# A minibinder against a Paenibacillus YokE-like PH domain

The starting design is a 77-residue helical minibinder, and its target is a YokE-like PH domain-containing protein from Paenibacillus. All structures and effects on binding described here are computed, and none is measured in a laboratory.

Target sequence: MKTKEEELRAISETLEAGEHIRSCIWCTHDVPQSLQDTTCCGILAVTSKRLIFYSSTFGIPWLKFINYHHISSTRLEKNVLDPGSSEHIILMNRNAREVFKYLPEADALEHFIAALGQESGIDVSNHAFHM

Starting binder: GAAEVFRELIPPVAFVTSYQDDIRARKREGDPDAASEEAVVKRTMDQILAKMDRFADEVESPELRRFYEEFKRIAAQ

Helices 1 and 2 of the binder lie against the target's strands and loops. On helix 1, Pro11 and Pro12 meet target Phe58, Phe15 rests on target Val31, Cys40 and Trp62, and Tyr19 hydrogen-bonds to the backbone of target Phe65. Binder Asp22, Arg26 and Glu29 gather around target Arg94. On helix 2, Glu37, Val40, Thr44 and Ile48 follow the target strand from Phe65 back to Ile60.

Each step is compared with the working design, the best so far, which is initially this sequence.

## Along the target's Ile60 to Asn67 stretch

Step 1 makes L9F in helix 1, which is predicted to destabilize the complex. Leu9 only grazes target Ile60, and with phenylalanine the binder has no reliable placement. The rigid ring may be hard to accommodate, but so light a contact does not explain the loss. Leu9 stays.

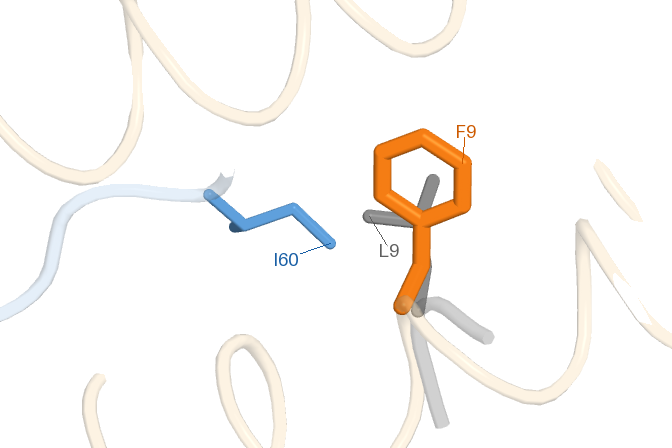
L9F beside target Ile60, with the old side chain in gray, the new one in orange and target residues in blue. Throughout, dashed lines are the polar contacts of just the one model drawn; the description keeps to bonds found in a majority of the models.

In step 2, with D33H and E37N in helix 2, the modelled complex seems more loosely bound. Asp33 forms a salt bridge with target Lys49 and a hydrogen bond with target Asn67, while Glu37 lies against target Phe65. The variant's position is uncertain. Removing the charge that pairs with the lysine is a plausible cost, though the substitutions cannot be judged separately. Neither is kept.

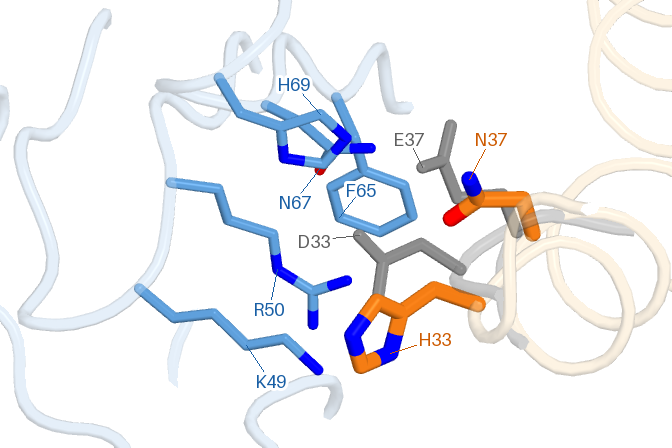
D33H and E37N laid onto the earlier pose, near target Lys49, Phe65 and Asn67.

Step 3 combines D33E and Q47R in helix 2, and predicted affinity turns out lower. Glutamate retains the charge of Asp33, but its extra carbon may misalign it with target Lys49 and Asn67. Arginine brings a charge to where Gln47 skims the nonpolar target residues Ile60 and Pro61. With no dependable structure, either could be responsible, and both are dropped.

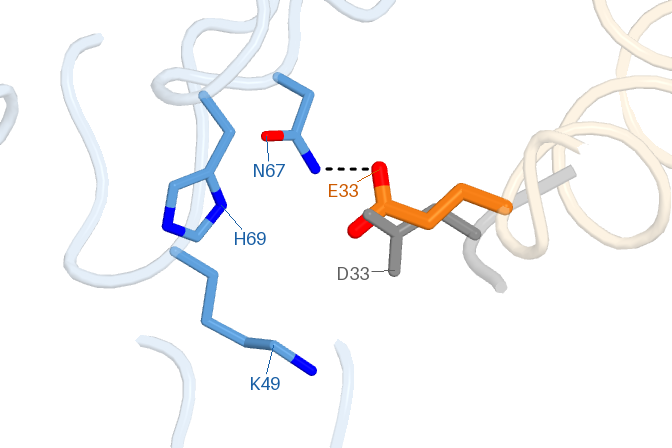
D33E with target Lys49, Asn67 and His69.

## The prolines facing target Phe58

Relative to the working design, P12A with Q47R in step 4 makes the computed interaction weaker. Pro12 in helix 1 sits against target Phe58, and alanine offers that aromatic ring less surface. The new contacts cannot be read with confidence, and the arginine may also contribute to the loss. The pair is set aside.

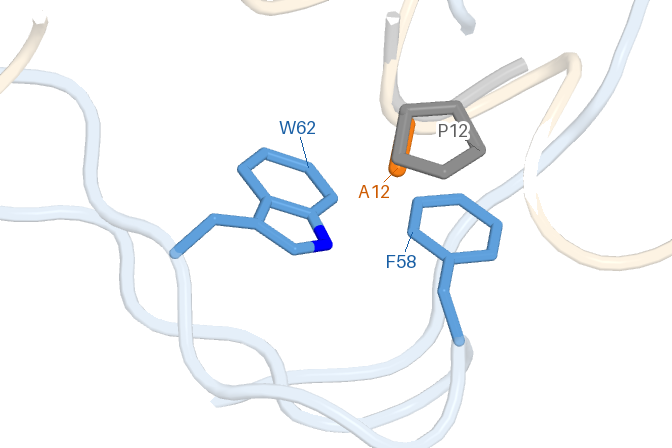
P12A with target Phe58 and Trp62.

Step 5 pairs P11Y with Q47R, and the predicted outcome is a less stable complex. Pro11 also leans on target Phe58, where a much larger tyrosine might crowd the interface, but no clear binding mode emerges. Q47R is common to steps 3 to 5, which makes it suspect without isolating its effect. The starting design stands.

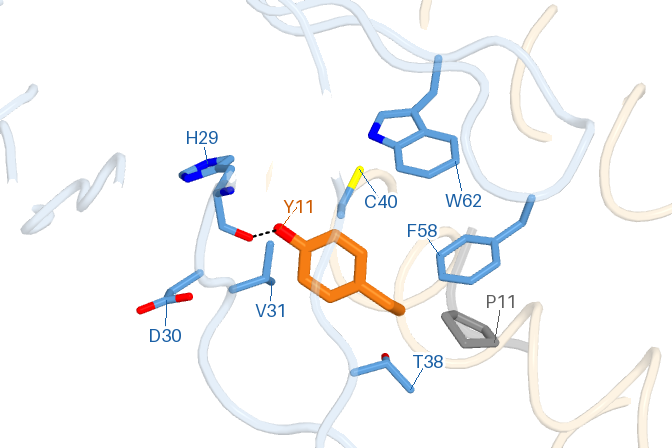
P11Y among target residues including Thr38, Phe58 and Trp62.

With P11I alone in step 6, the modelled complex seems about as tightly bound. Isoleucine preserves the contact with target Phe58 and also reaches target Thr38. The site apparently accepts another moderately sized nonpolar residue, but the added contact brings no clear benefit, so Pro11 remains.

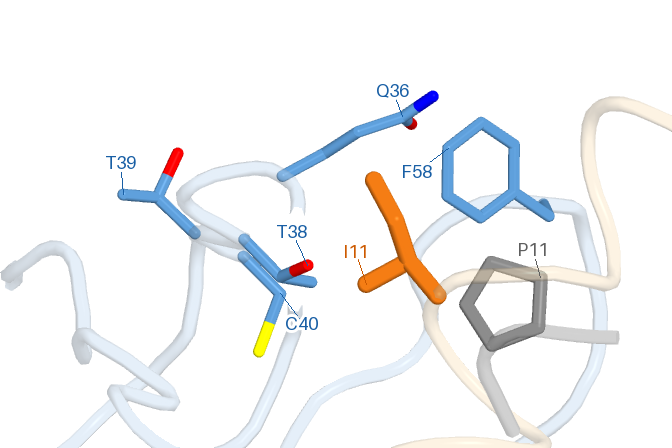
P11I with target Thr38, Phe58 and neighbouring residues.

## The target's Arg94 loop and central strand

In step 7, predicted affinity following R26W turns out much higher. Arg26, late in helix 1, lies against target His70 and Arg94, placing positive charges close together. Trp26 instead rests on target Asn93, Arg94 and Ala96 and hydrogen-bonds to target Asn95. The gain plausibly comes from relieving repulsion while covering the loop with a broad ring.

The nearby polar contacts also rearrange. Target Arg94 trades its salt bridges with binder Asp22 and Glu29 for one with binder Asp31, and binder Asp33 gains hydrogen bonds to target His69 and His70. R26W enters the working design.

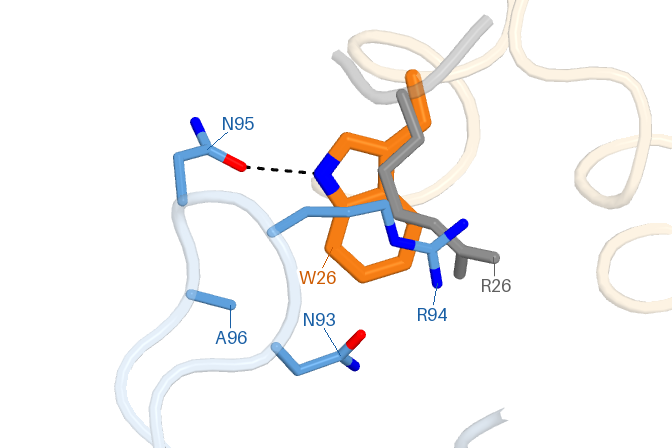
R26W with target Asn93, Arg94, Asn95 and Ala96, the old binder laid onto the new pose.

Against this working design, D31L and T44I in step 8 make the predicted interaction much weaker. In the binder's loop, leucine cannot reproduce the salt bridge from Asp31 to target Arg94 or its hydrogen bond to target His70. In helix 2, isoleucine replaces the small, polar Thr44 against target Trp62. The variant cannot be placed reliably, and either change could be at fault. Both are discarded.

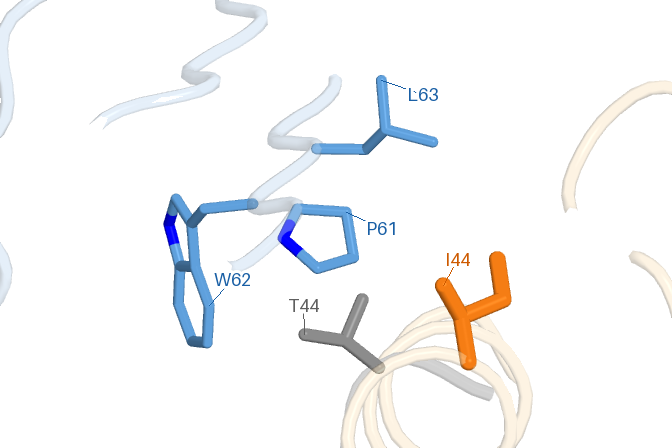
T44I with target Pro61, Trp62 and Leu63.

Step 9, W26M, is expected to destabilize the complex greatly. Trp26 covers the target's Asn93 to Ala96 segment and hydrogen-bonds to Asn95 within it, whereas the methionine variant has no well-defined position. Methionine is also uncharged, so removing repulsion is probably not the whole benefit of R26W. The flat indole itself seems to matter, and Trp26 stays.

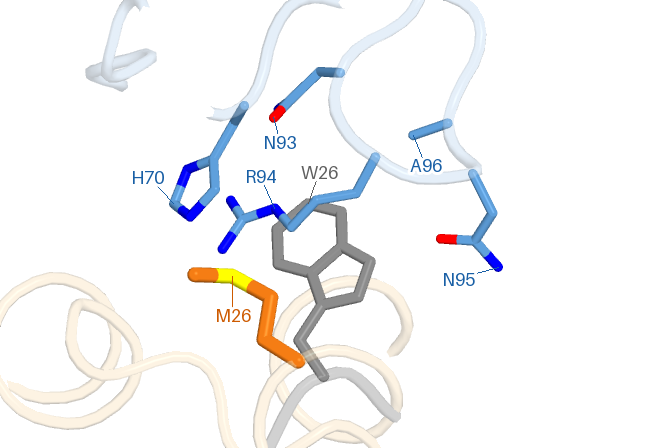
W26M laid onto the earlier pose, with target His70 and Asn93 to Ala96.

With L9I in step 10, the computed complex seems just about as tightly bound. Like leucine, isoleucine only brushes target Ile60. This peripheral helix 1 site appears to tolerate an aliphatic residue of the same size better than the ring tried earlier. Leu9 is retained.

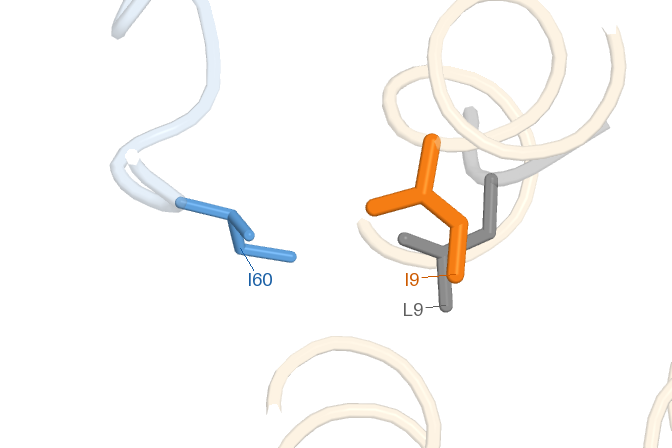
L9I beside target Ile60.

Step 11 introduces D22W and I48M, and predicted affinity comes out far lower. Asp22 in helix 1 now makes only glancing contact with target Ala96, while Ile48 in helix 2 rests on target Ile60. Tryptophan may be too bulky, or flexible methionine may fit less snugly than isoleucine. The structure is too uncertain to decide, and neither is carried forward.

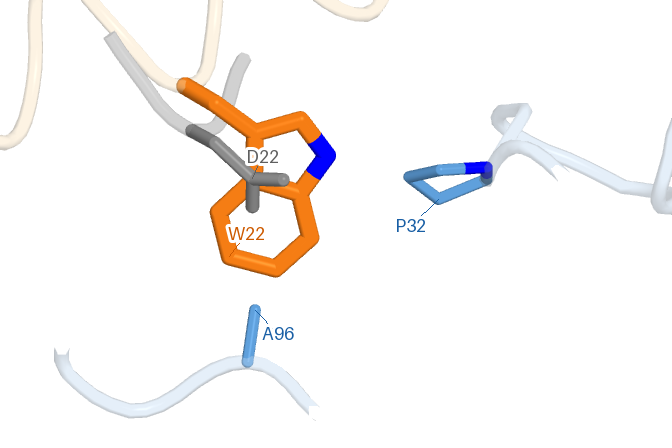
D22W with target Pro32 and Ala96.

Relative to the working design, T44L in step 12 makes the modelled interaction much weaker. Thr44 sits against target Trp62, and the leucine variant finds no convincing placement. This substitution stands alone, so the position is clearly sensitive. Both leucine and the isoleucine of step 8 add bulk and remove a hydroxyl, suggesting that a small polar residue suits this approach to the strand. Thr44 stays.

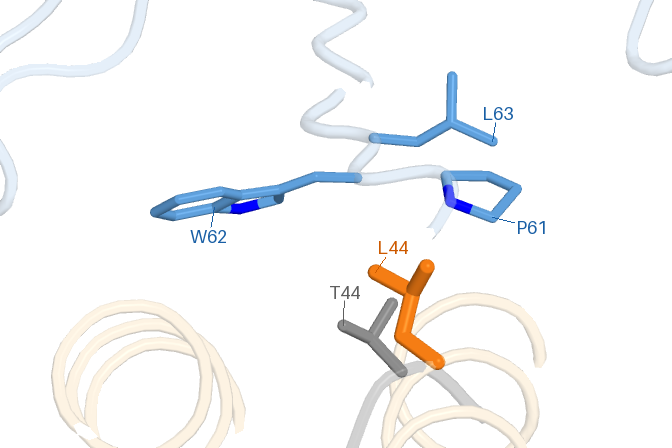
T44L against target Pro61, Trp62 and Leu63.

## Helices 1 and 3 and the flanking target loops

Step 13 makes V16N and R24H in helix 1, which together are predicted to stabilize the complex greatly. Neither original residue has a persistent target contact. Afterwards, Asn16 just reaches target Trp62, and His24 still has none.

The larger changes lie elsewhere. Binder Val5 now meets target Phe58, and binder Leu9 meets target Thr57 and Phe58. Meanwhile binder Pro12 leaves target Phe58, and binder Val40 leaves target Leu63. Helix 1 may be seated a little differently, but the direct contacts do not explain the gain, and neither substitution can take sole credit. Both join the working design.

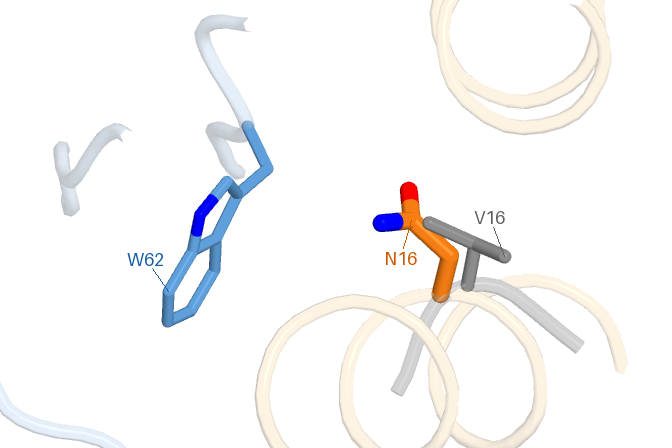
V16N beside target Trp62.

With F67I and E70D in helix 3, the modelled complex of step 14 seems about as tightly bound. Phe67 touches target Leu35 and Gln36, whereas Ile67 keeps only the leucine. Shortening Glu70 to aspartate removes its contact with target Leu35. Binder Ile74 also loses that residue, and binder Ile10 loses target Gln36 and Thr38. These contacts apparently contribute little, and the working design is unchanged.

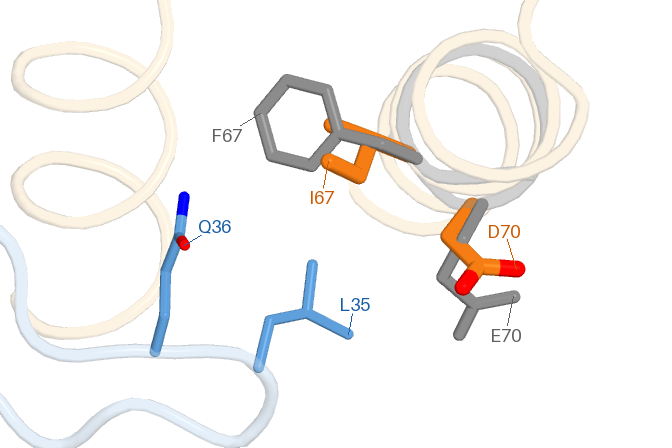
F67I and E70D with target Leu35 and Gln36.

In step 15, computed affinity following A14N turns out far lower. Ala14 in helix 1 lightly touches target Val31, Ser34, Gln36 and Thr38. The variant yields no trustworthy arrangement, but such surroundings suggest a confined space that admits a methyl group more readily than a polar amide. Ala14 is kept.

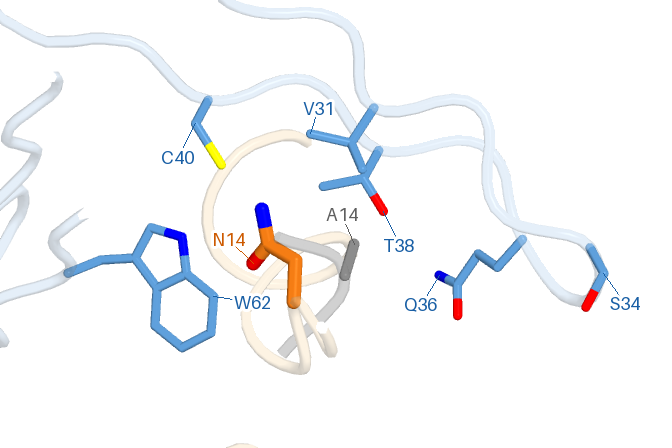
A14N among target residues including Val31, Ser34, Gln36 and Thr38.

Compared with the working design, E29T in step 16 makes the predicted interaction much weaker. Glu29, at the end of helix 1, now hydrogen-bonds to target Asn95, while the shorter threonine makes no lasting contact. The binder shifts, and its Ile10, Pro11 and Ser18 lose contact with target Thr38, Trp62 and Val31, respectively. The reach of Glu29 may help hold the whole helix in register, and it stays.

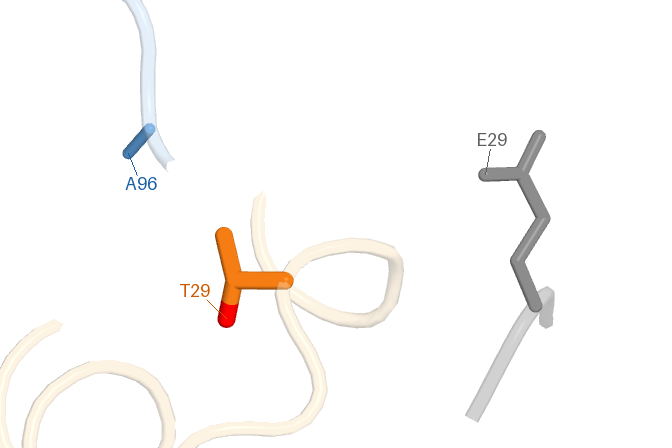
E29T near target Ala96, the old binder laid onto the new pose.

Step 17 joins S18M with I74W, and the expected outcome is a far less stable complex. Ser18 in helix 1 touches target Val31 and hydrogen-bonds to the backbone of target Pro32. Ile74 in helix 3 rests on target Leu35. Both replacements are larger, and methionine lacks the bonding hydroxyl. Their effects cannot be separated, the binder's position is unresolved, and both are dropped.

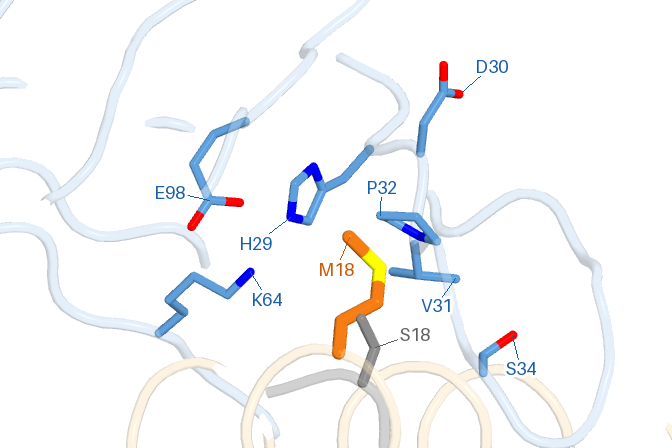
S18M laid onto the earlier pose, near target Val31, Pro32 and Ser34.

With A14P and F15I in step 18, the modelled complex seems far more loosely bound. Phe15 nestles among target His29, Val31, Cys40, Phe53, Trp62, Leu63 and Lys64, a pocket that isoleucine probably underfills. Proline in place of Ala14, next to target Val31 and Ser34, could distort helix 1. No credible placement is found, and either substitution may be responsible. Neither is adopted.

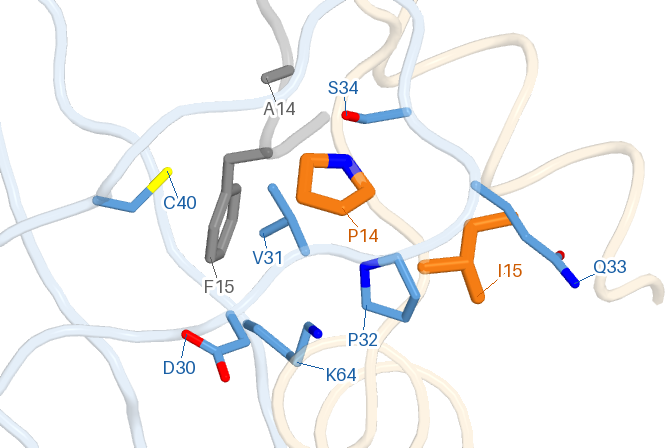
F15I and A14P laid onto the earlier pose, near target Val31, Ser34, Cys40 and Lys64.

## The whole interface

The best design overall carries V16N, R24H and R26W, and is predicted to bind far more strongly than the start, with a confidently modelled interface.

Final binder: GAAEVFRELIPPVAFNTSYQDDIHAWKREGDPDAASEEAVVKRTMDQILAKMDRFADEVESPELRRFYEEFKRIAAQ

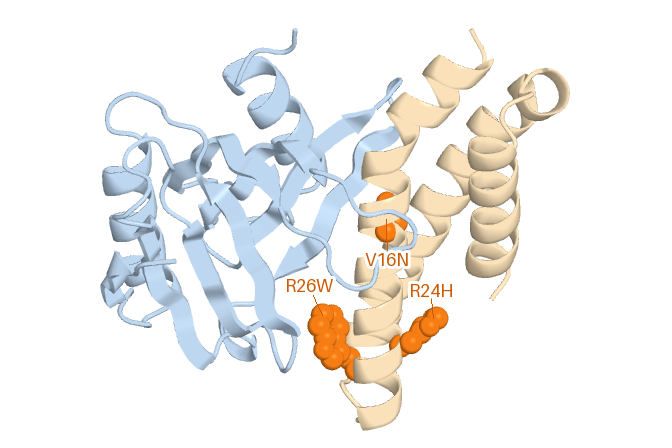
The final complex, with the target in pale blue, the binder in pale orange and side chains that differ from the start as orange spheres.

At the target's Arg94 loop, the predictions favor tryptophan at binder position 26 over arginine or methionine, supported by the long Glu29 reaching target Asn95. The favored design also keeps short acidic residues nearby: Asp31 pairs with target Arg94, and Asp33 hydrogen-bonds to target Asn67, His69 and His70. In the middle of the interface, aromatic Phe15 fills the pocket beside target Trp62, while binder Ser18 and Tyr19 bond to the target backbone. Positions 15, 18, 31 and 33 are changed only in paired substitutions, and Tyr19 is untested, so their individual importance is inferred.

The predictions also favor a small Ala14 and a small, polar Thr44, which in the final model bonds to the backbone of target Pro61. Asn16 and His24 are favored as a pair, with aliphatic Val5 and Leu9 settling against target Phe58. Positions 9 and 11 tolerate isoleucine, and positions 67 and 70 tolerate modest trimming. The changes to avoid are added bulk at 14 or 44, phenylalanine at 9, a short side chain at 29 and loss of the indole at 26.